Mutating a nanobody against an anti-sigma factor antagonist

The surface covered by this nanobody is a largely helical patch on an anti-sigma factor antagonist from Nonomuraea. Leucine, valine, alanine and glycine lie there alongside charged and polar side chains and exposed backbone. All structures here are computed, and every verdict on binding is a prediction from a modelled interface, not a measurement.

Target sequence: MSPPFGVRCRSLAAGALIVVSGELDATNVGRLESFISRERRRGRPLILDLAGLTFMDSMGLQVLLLVHADIRREGGTLHLAAVQDLPARILQLTGVWDALNIHADVTEAVAAVRDLEAGSKRLRS

Starting nanobody: QLQLVESGGGLVQAGGSMRLSCAASRNIGTDAVGWHRQAPGKQRELVAKINDGIIWYADSVKGRFTISRDNTKNTVYLQMNSLKVEDTAVYYCAAFDLAKIQRYWGQGTQVTVSS

Backbone model:
């Protein structure tokens, strides 16, 4: 029995962490997109913890790419952590894995975000 | 349209080093760029990539391979140290154009590591 789709937010010093669980498909991609839009901060990093995401179809993939593009346009970065086997297969088969910032777990994603922000502070006017 | 041209492959002794280069026909500073390899009888695998200034390596090459990018020359490099026979493969440069949601490949360059 698949767990129901769920999203929730946790605050981080460097940005937002959104936990996604269940199966991502056409019935709920709009919920994910709306939630991300509401909870993310313009120009800041966003981490998606995908440890609980057990399945993703092409609609879920499309939403992740749209969110990625929107965040980059605003000066932020999108990070995926703890991608499970089935979602990982679609990302790899489509080549999208190459275009996303994927980390083994949230700890690694947070470290990467901190490194980016340290570099950005060195470049301010 | 993006063209990618790899160079720098060849024959090298185990334990040796080699640097691959990938020249792009346009600025790729905003693209996700990386190196894949395909050994005989194996599936093509990603070994290293750069996206948004973040670098990723496959476990099999961590600590031995270094990816870098020179945006003034539209070139991506792969420095391969402590080479093993298992690193023998055709190495492909790739870039992902996020705006077009399209991946582009180079022609590949052969790396052969002899024992």
């Amino acid at each position: 029995m698949s767990p129901p789709f769920g999203v929730r937010c946790r605050s981080l010093a460097a940005g937002a962490l959104i936990v996604v669980s269940g199966e991502l498909d056409a019935t709920n991609v709009g919920r994910l997109e709306s939630f991300i839009s509401r909870e993310r901060r313009r120009g800041r990093p966003l981490i998606l913890d995908l440890a609980g995401l057990t399945f993703m179809d092409s609609m879920g993939l499309q939403v992740l790419l749209l969110v990625h593009a929107d965040i980059r346009r605003e000066g932020g970065t999108l990070h995926l952590a703890a991608v499970q086997d089935l979602p990982a297969r679609i990302l790899q088969l489509t080549g999208v894995w190459d275009a996303l910032n994927i980390h083994a777990d949230v700890t690694e994603a947070v470290a990467a975000v901190r490194d980016l922000e340290a570099g950005s502070k060195r470049l301010r006017s | 349209q993006l063209q990618l041209v790899e160079s720098g492959g060849g024959l090298v002794q185990a334990g040796g080093s080699m640097r691959l280069s990938c020249a792009a026909s346009r600025n790729i500073g905003t693209d996700a760029v990386g190196w894949h390899r395909q050994a005989p009888g194996k599936q093509r695998e990603l070994v290293a990539k750069i996206n948004d200034g973040i670098i990723w390596y496959a476990d099999s090459v961590k600590g031995r391979f270094t990816i870098s990018r020179d945006n003034t020359k539209n070139t991506v490099y792969l420095q391969m140290n402590s080479l093993k026979v298992e690193d023998t493969a055709v190495y492909y440069c790739a870039a992902f154009d996020l705006a077009k949601i399209q991946r582009y490949w180079g022609q590949g360059t052969q790396v052969t590591v002899s024992s």

Residues are numbered sequentially along each chain, without an antibody numbering scheme. Every mutation is in the binder, and each trial is made from the running best and compared with it.

1. A32V enlarges a CDR1 alanine that rests on target A99, and A99S adds a hydroxyl to the binder's own A99, a CDR3 residue with no steady target contact. The pair is disfavored by the calculation. The variant cannot be placed reliably on the target, so its contacts offer no explanation.

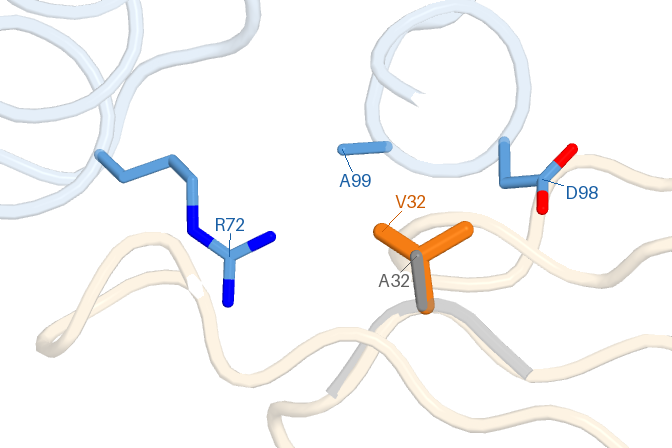
A32V is overlaid on the earlier pose near target R72, D98 and A99, with the old side chain gray, the new one orange and target residues blue. Dashes in these pictures mark polar contacts in a single prediction; only those that persist from model to model count as bonds in the text.

2. A32V is now paired with L98F, which replaces a CDR3 leucine lying against target H68 and R72. Predicted affinity decreases, and no dependable pose emerges. Both mutations add nonpolar bulk, which may be hard to accommodate in this sequence, but neither can be blamed alone.

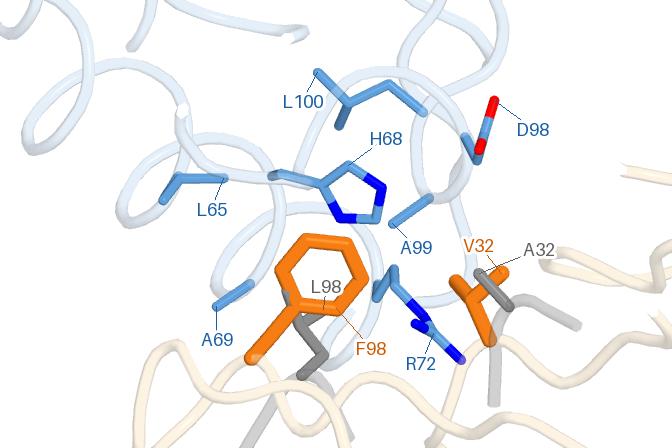
L98F and A32V are shown with target residues including L65, H68, R72 and A99.

3. D52Y replaces a CDR2 aspartate that forms a salt bridge with target R72, hydrogen-bonds to target N101 and touches target T77. L98S shortens the leucine lying against target H68 and R72. The variant is predicted to bind more weakly. Its placement is uncertain, but losing both a charge partner and a packing partner for that arginine is a plausible cost.

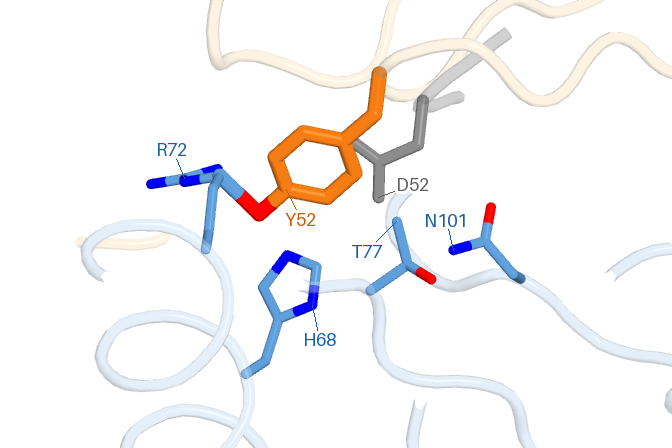
D52Y is shown with target H68, R72, T77 and N101.

4. In CDR3, A99S changes the alanine without a steady partner, and R103P replaces an arginine that forms a salt bridge with target D98. The combination is predicted to be harmful. No clear pose results; proline lacks an amide hydrogen and restricts the backbone, so it may distort the loop.

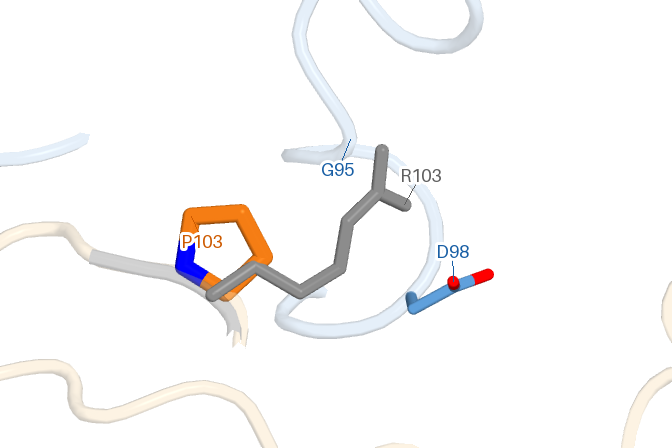
R103P is shown with target G95 and D98.

5. K49F and N51Q both alter CDR2. The lysine hydrogen-bonds to the backbone of target W97 and L100, and the asparagine to target R72, N101 and the backbone of A99. The modelled interface deteriorates, leaving no trustworthy contacts. A phenyl ring cannot donate the lysine's hydrogen bonds, which may account for part of the loss.

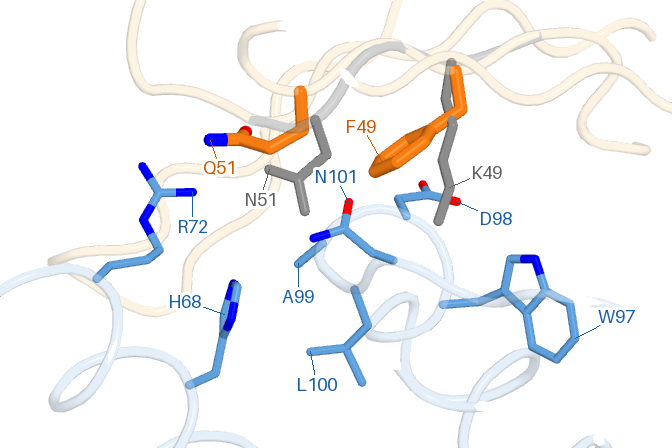
K49F and N51Q are overlaid on the earlier pose near target R72, W97, A99, L100 and N101.

6. N51R puts a long, positive side chain in place of the same hydrogen-bonding asparagine, while I54L reshapes a CDR2 residue touching target N101 and L116. The calculation disfavors the pair. The pose is unresolved, though repulsion between the new arginine and target R72 is a reasonable suspicion.

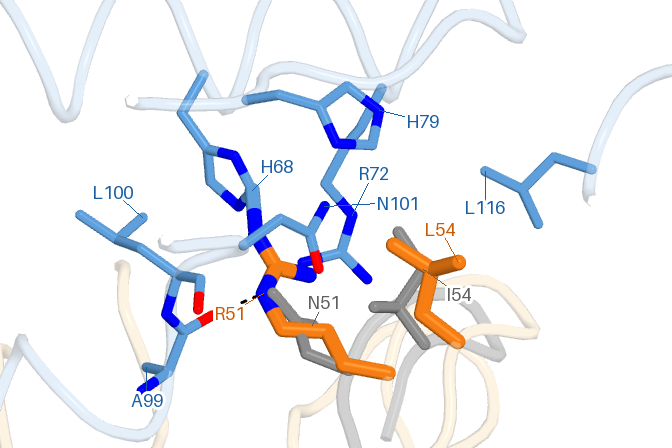
N51R and I54L are shown with target residues including H68, R72, N101 and L116.

7. N51E gives that asparagine's position a negative charge, and L98F puts a ring in place of the leucine beside target H68 and R72. Predicted affinity increases greatly, and both mutations enter the running best. Binder E51 forms a salt bridge with target R72 and a hydrogen bond to target H68, while binder F98 spreads across target L65, H68, A99 and L100. Elsewhere, hydrogen bonds from binder H36 to target D98 and from binder K49 to target W97 are lost. Charge complementarity and broader nonpolar burial probably outweigh those losses. Since L98F was part of a disfavored pair in trial 2, the ring's value may depend on its neighbours.

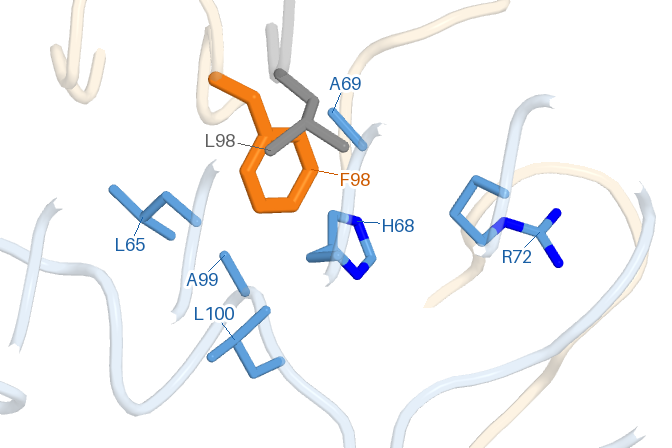
L98F is shown with target L65, H68, A69, R72, A99 and L100.

8. A32V enlarges the alanine on target A99, and R103Q replaces the arginine paired with target D98 by a neutral amide. The variant is predicted to bind more tightly and becomes the running best. Binder V32 stays on target A99, and binder Q103 settles against target G95. Binder E51 now touches target R72 without a salt bridge, although binder D52 keeps its own. Closer shape matching may compensate for the lost ion pairs. Given trials 1 and 2, either valine suits only this newer setting or glutamine supplies the gain.

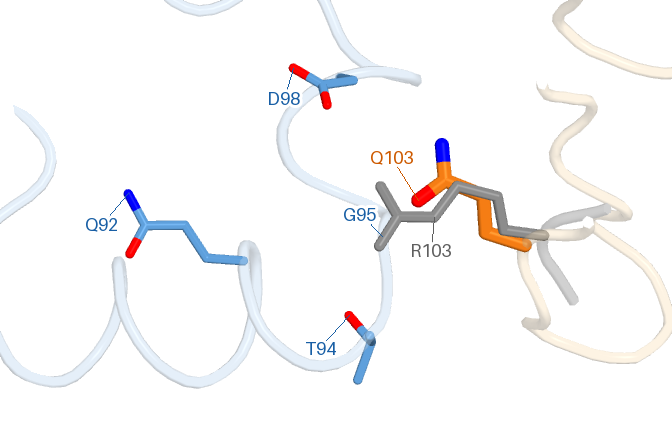
R103Q is shown with target Q92, T94, G95 and D98.

9. V32L lengthens the side chain on target A99, and I101T makes a CDR3 isoleucine touching target L65 smaller and more polar. The modelled interface deteriorates sharply. With no reliable pose, the reasons are conjecture: leucine may crowd its site, and threonine may cover the target's leucine poorly.

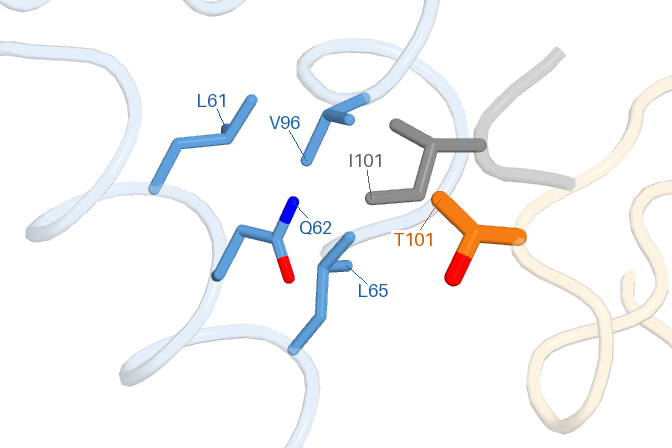
I101T is shown with target L61, Q62, L65 and V96.

10. F98N exchanges the ring on target L65, H68 and A99 for a small amide, and Q103P replaces the glutamine against target G95. The pair is strongly disfavored by the calculation, and no settled arrangement appears. Lost nonpolar packing is a likely cost, and proline may strain the loop, as suspected in trial 4.

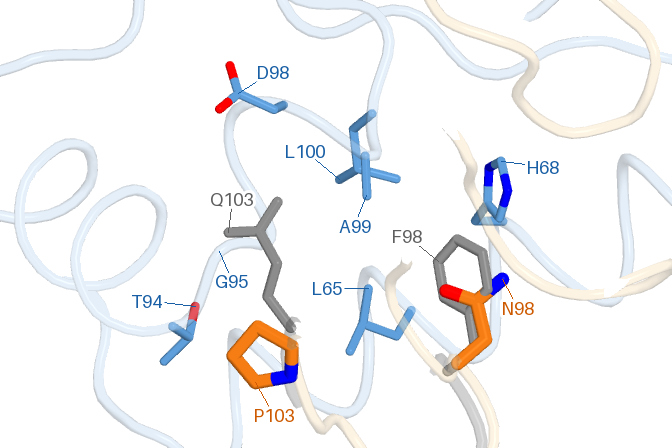
F98N and Q103P are overlaid on the earlier pose near target L65, H68, G95 and A99.

11. I54L alters a residue that now only grazes target R72, T77 and L116. F96L replaces a CDR3 ring lying over target G95, V96 and A99. Predicted affinity decreases steeply. The new contacts are unknown, but a flat ring may cover the shallow surface around glycine and alanine better than leucine does. I54L could also contribute.

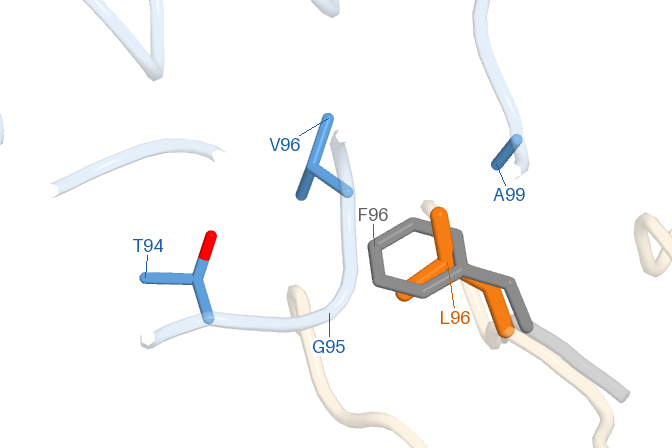
F96L is shown with target T94, G95, V96 and A99.

12. V32A and F98L restore two starting residues, trimming the valine on target A99 and the ring on target L65, H68 and A99. The variant is predicted to bind much more weakly and lacks a convincing pose. Binder E51 and Q103 are still present, which suggests that they cannot sustain the interface without this nonpolar packing.

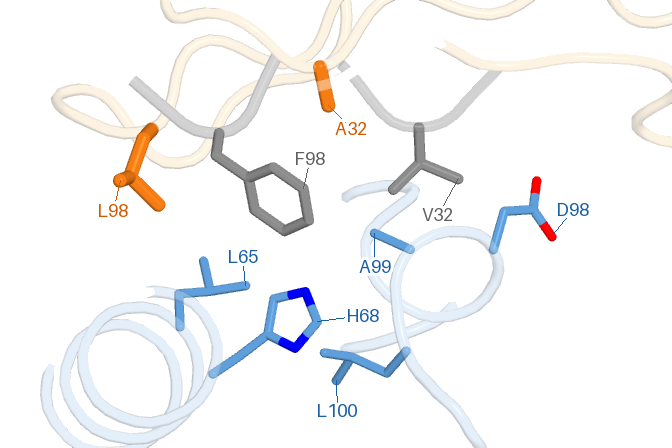
F98L and V32A are shown with target L65, H68, D98, A99 and L100.

13. K49H shortens the lysine that now hydrogen-bonds to the backbone of target D98 and L100, and I101K puts a charge at the position touching target L65. Together they are predicted to be very harmful. The geometry is uncertain; histidine may fall short of the backbone, and lysine would be costly to bury against leucine.

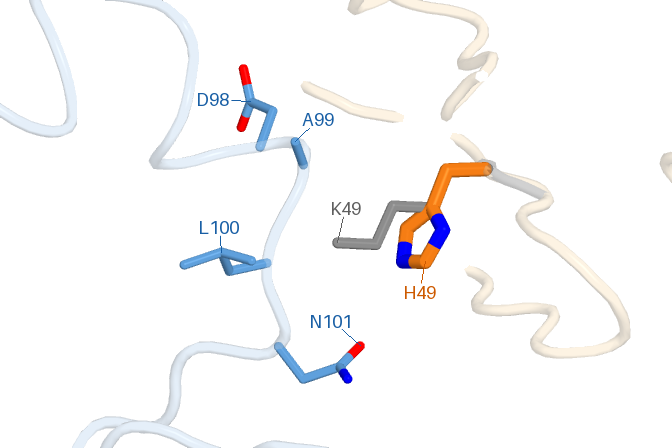
K49H is overlaid on the earlier pose near target D98, A99, L100 and N101.

14. V32A trims the valine on target A99, while Q103L makes the residue against target G95 nonpolar. The calculation strongly disfavors the variant. It yields no dependable contacts to show whether the smaller side chain, the missing amide or both are responsible.

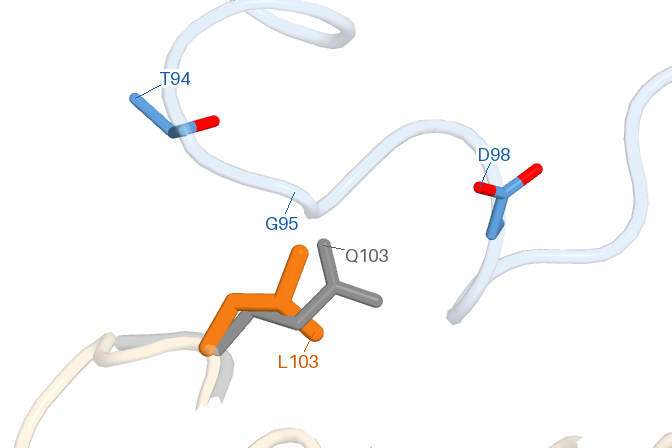
Q103L is overlaid on the earlier pose near target T94, G95 and D98.

15. D52T neutralizes the aspartate paired with target R72, and I101L moves the branch point of the side chain on target L65. The modelled interface deteriorates markedly, with no secure placement. As in trial 3, the missing carboxylate is a likely factor, though even an exchange of isomers can disturb packing.

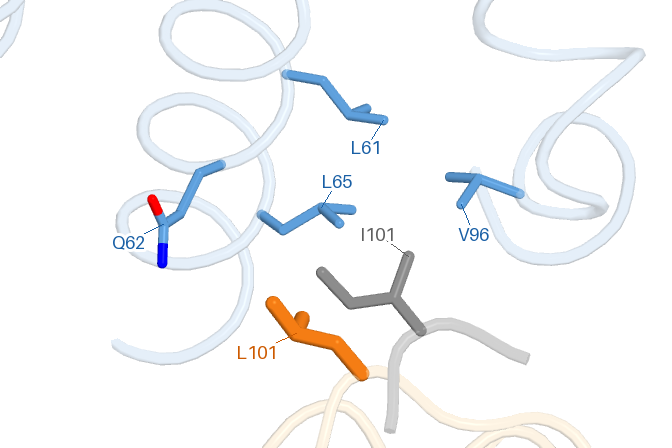
I101L is shown with target L61, Q62, L65 and V96.

16. E51L replaces the glutamate that hydrogen-bonds to target H68 and touches target R72, and I101R replaces the isoleucine on target L65. Predicted affinity decreases greatly. No firm pose is available, but each mutation appears mismatched: leucine offers no hydrogen bond to a polar site, and arginine brings charge to a nonpolar one.

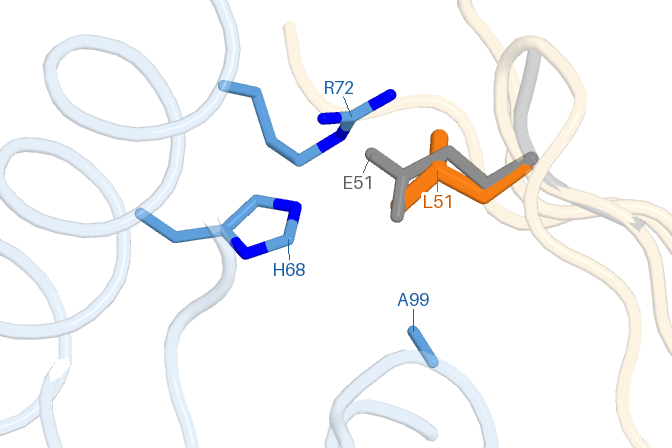
E51L is overlaid on the earlier pose near target H68, R72 and A99.

17. E51Q keeps the length of the glutamate beside target H68 and R72 without its charge, and F96L replaces the ring over target G95, V96 and A99. The variant is predicted to bind far more weakly, and its position is undetermined. F96L also featured in the large loss of trial 11, so this result does not establish that the charge is essential.

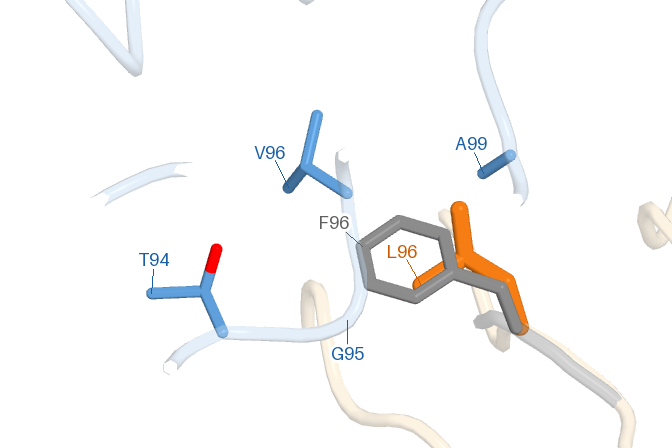
F96L is overlaid on the earlier pose near target T94, G95, V96 and A99.

18. E51N and F98L return the glutamate at target H68 and R72, and the ring on target L65, H68 and A99, to their starting identities. The reversal is predicted to be very harmful and gives no credible pose. The pair adopted in trial 7 apparently still matters with binder V32 and Q103 in place, perhaps because the larger side chains reach farther across the target.

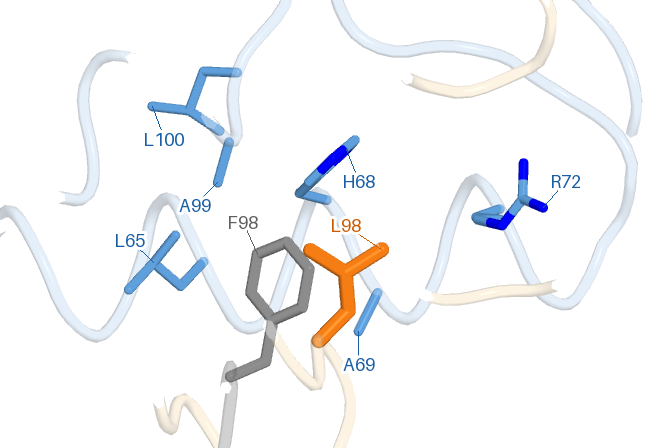
F98L is shown with target L65, H68, A69, R72, A99 and L100.

The best design overall is that of trial 8, carrying A32V, N51E, L98F and R103Q. It is predicted to bind much more tightly than the starting nanobody, with moderate confidence in the modelled interface.

Final sequence: QLQLVESGGGLVQAGGSMRLSCAASRNIGTDVVGWHRQAPGKQRELVAKIEDGIIWYADSVKGRFTISRDNTKNTVYLQMNSLKVEDTAVYYCAAFDFAKIQQYWGQGTQVTVSS

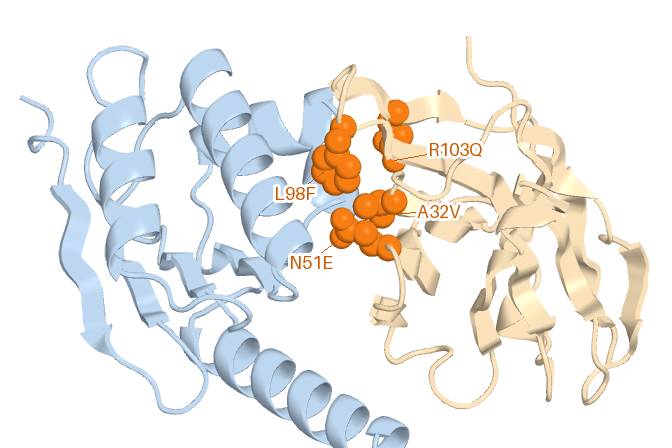
The whole final complex is shown with the target pale blue, the binder pale orange and the side chains that differ from the start as orange spheres.

Against this target, the predictions favor nonpolar packing flanked by matched polar contacts. Binder F96 lays an aromatic ring over target G95, V96 and A99, and binder F98 lays another across target L65, H68 and A99. Branched aliphatic side chains complete the patch, with binder V32 on target A99 and binder I101 on target L65.

In CDR2, the favored arrangement has a long hydrogen-bond donor, binder K49, reaching the target backbone, and two acidic residues: binder E51 beside target H68 and R72, and binder D52 paired with that arginine. Neutral binder Q103 sits against target G95, while framework H36 and L46 touch target D98, where a salt bridge appears dispensable.

The predictions disfavor variants that shrink either ring, put polar or charged groups against target L65, strip the acidic partners from target R72 or face it with arginine, replace binder K49, or introduce proline at binder position 103. Because the mutations come in pairs, these preferences are better supported as a combination than as rules for single residues.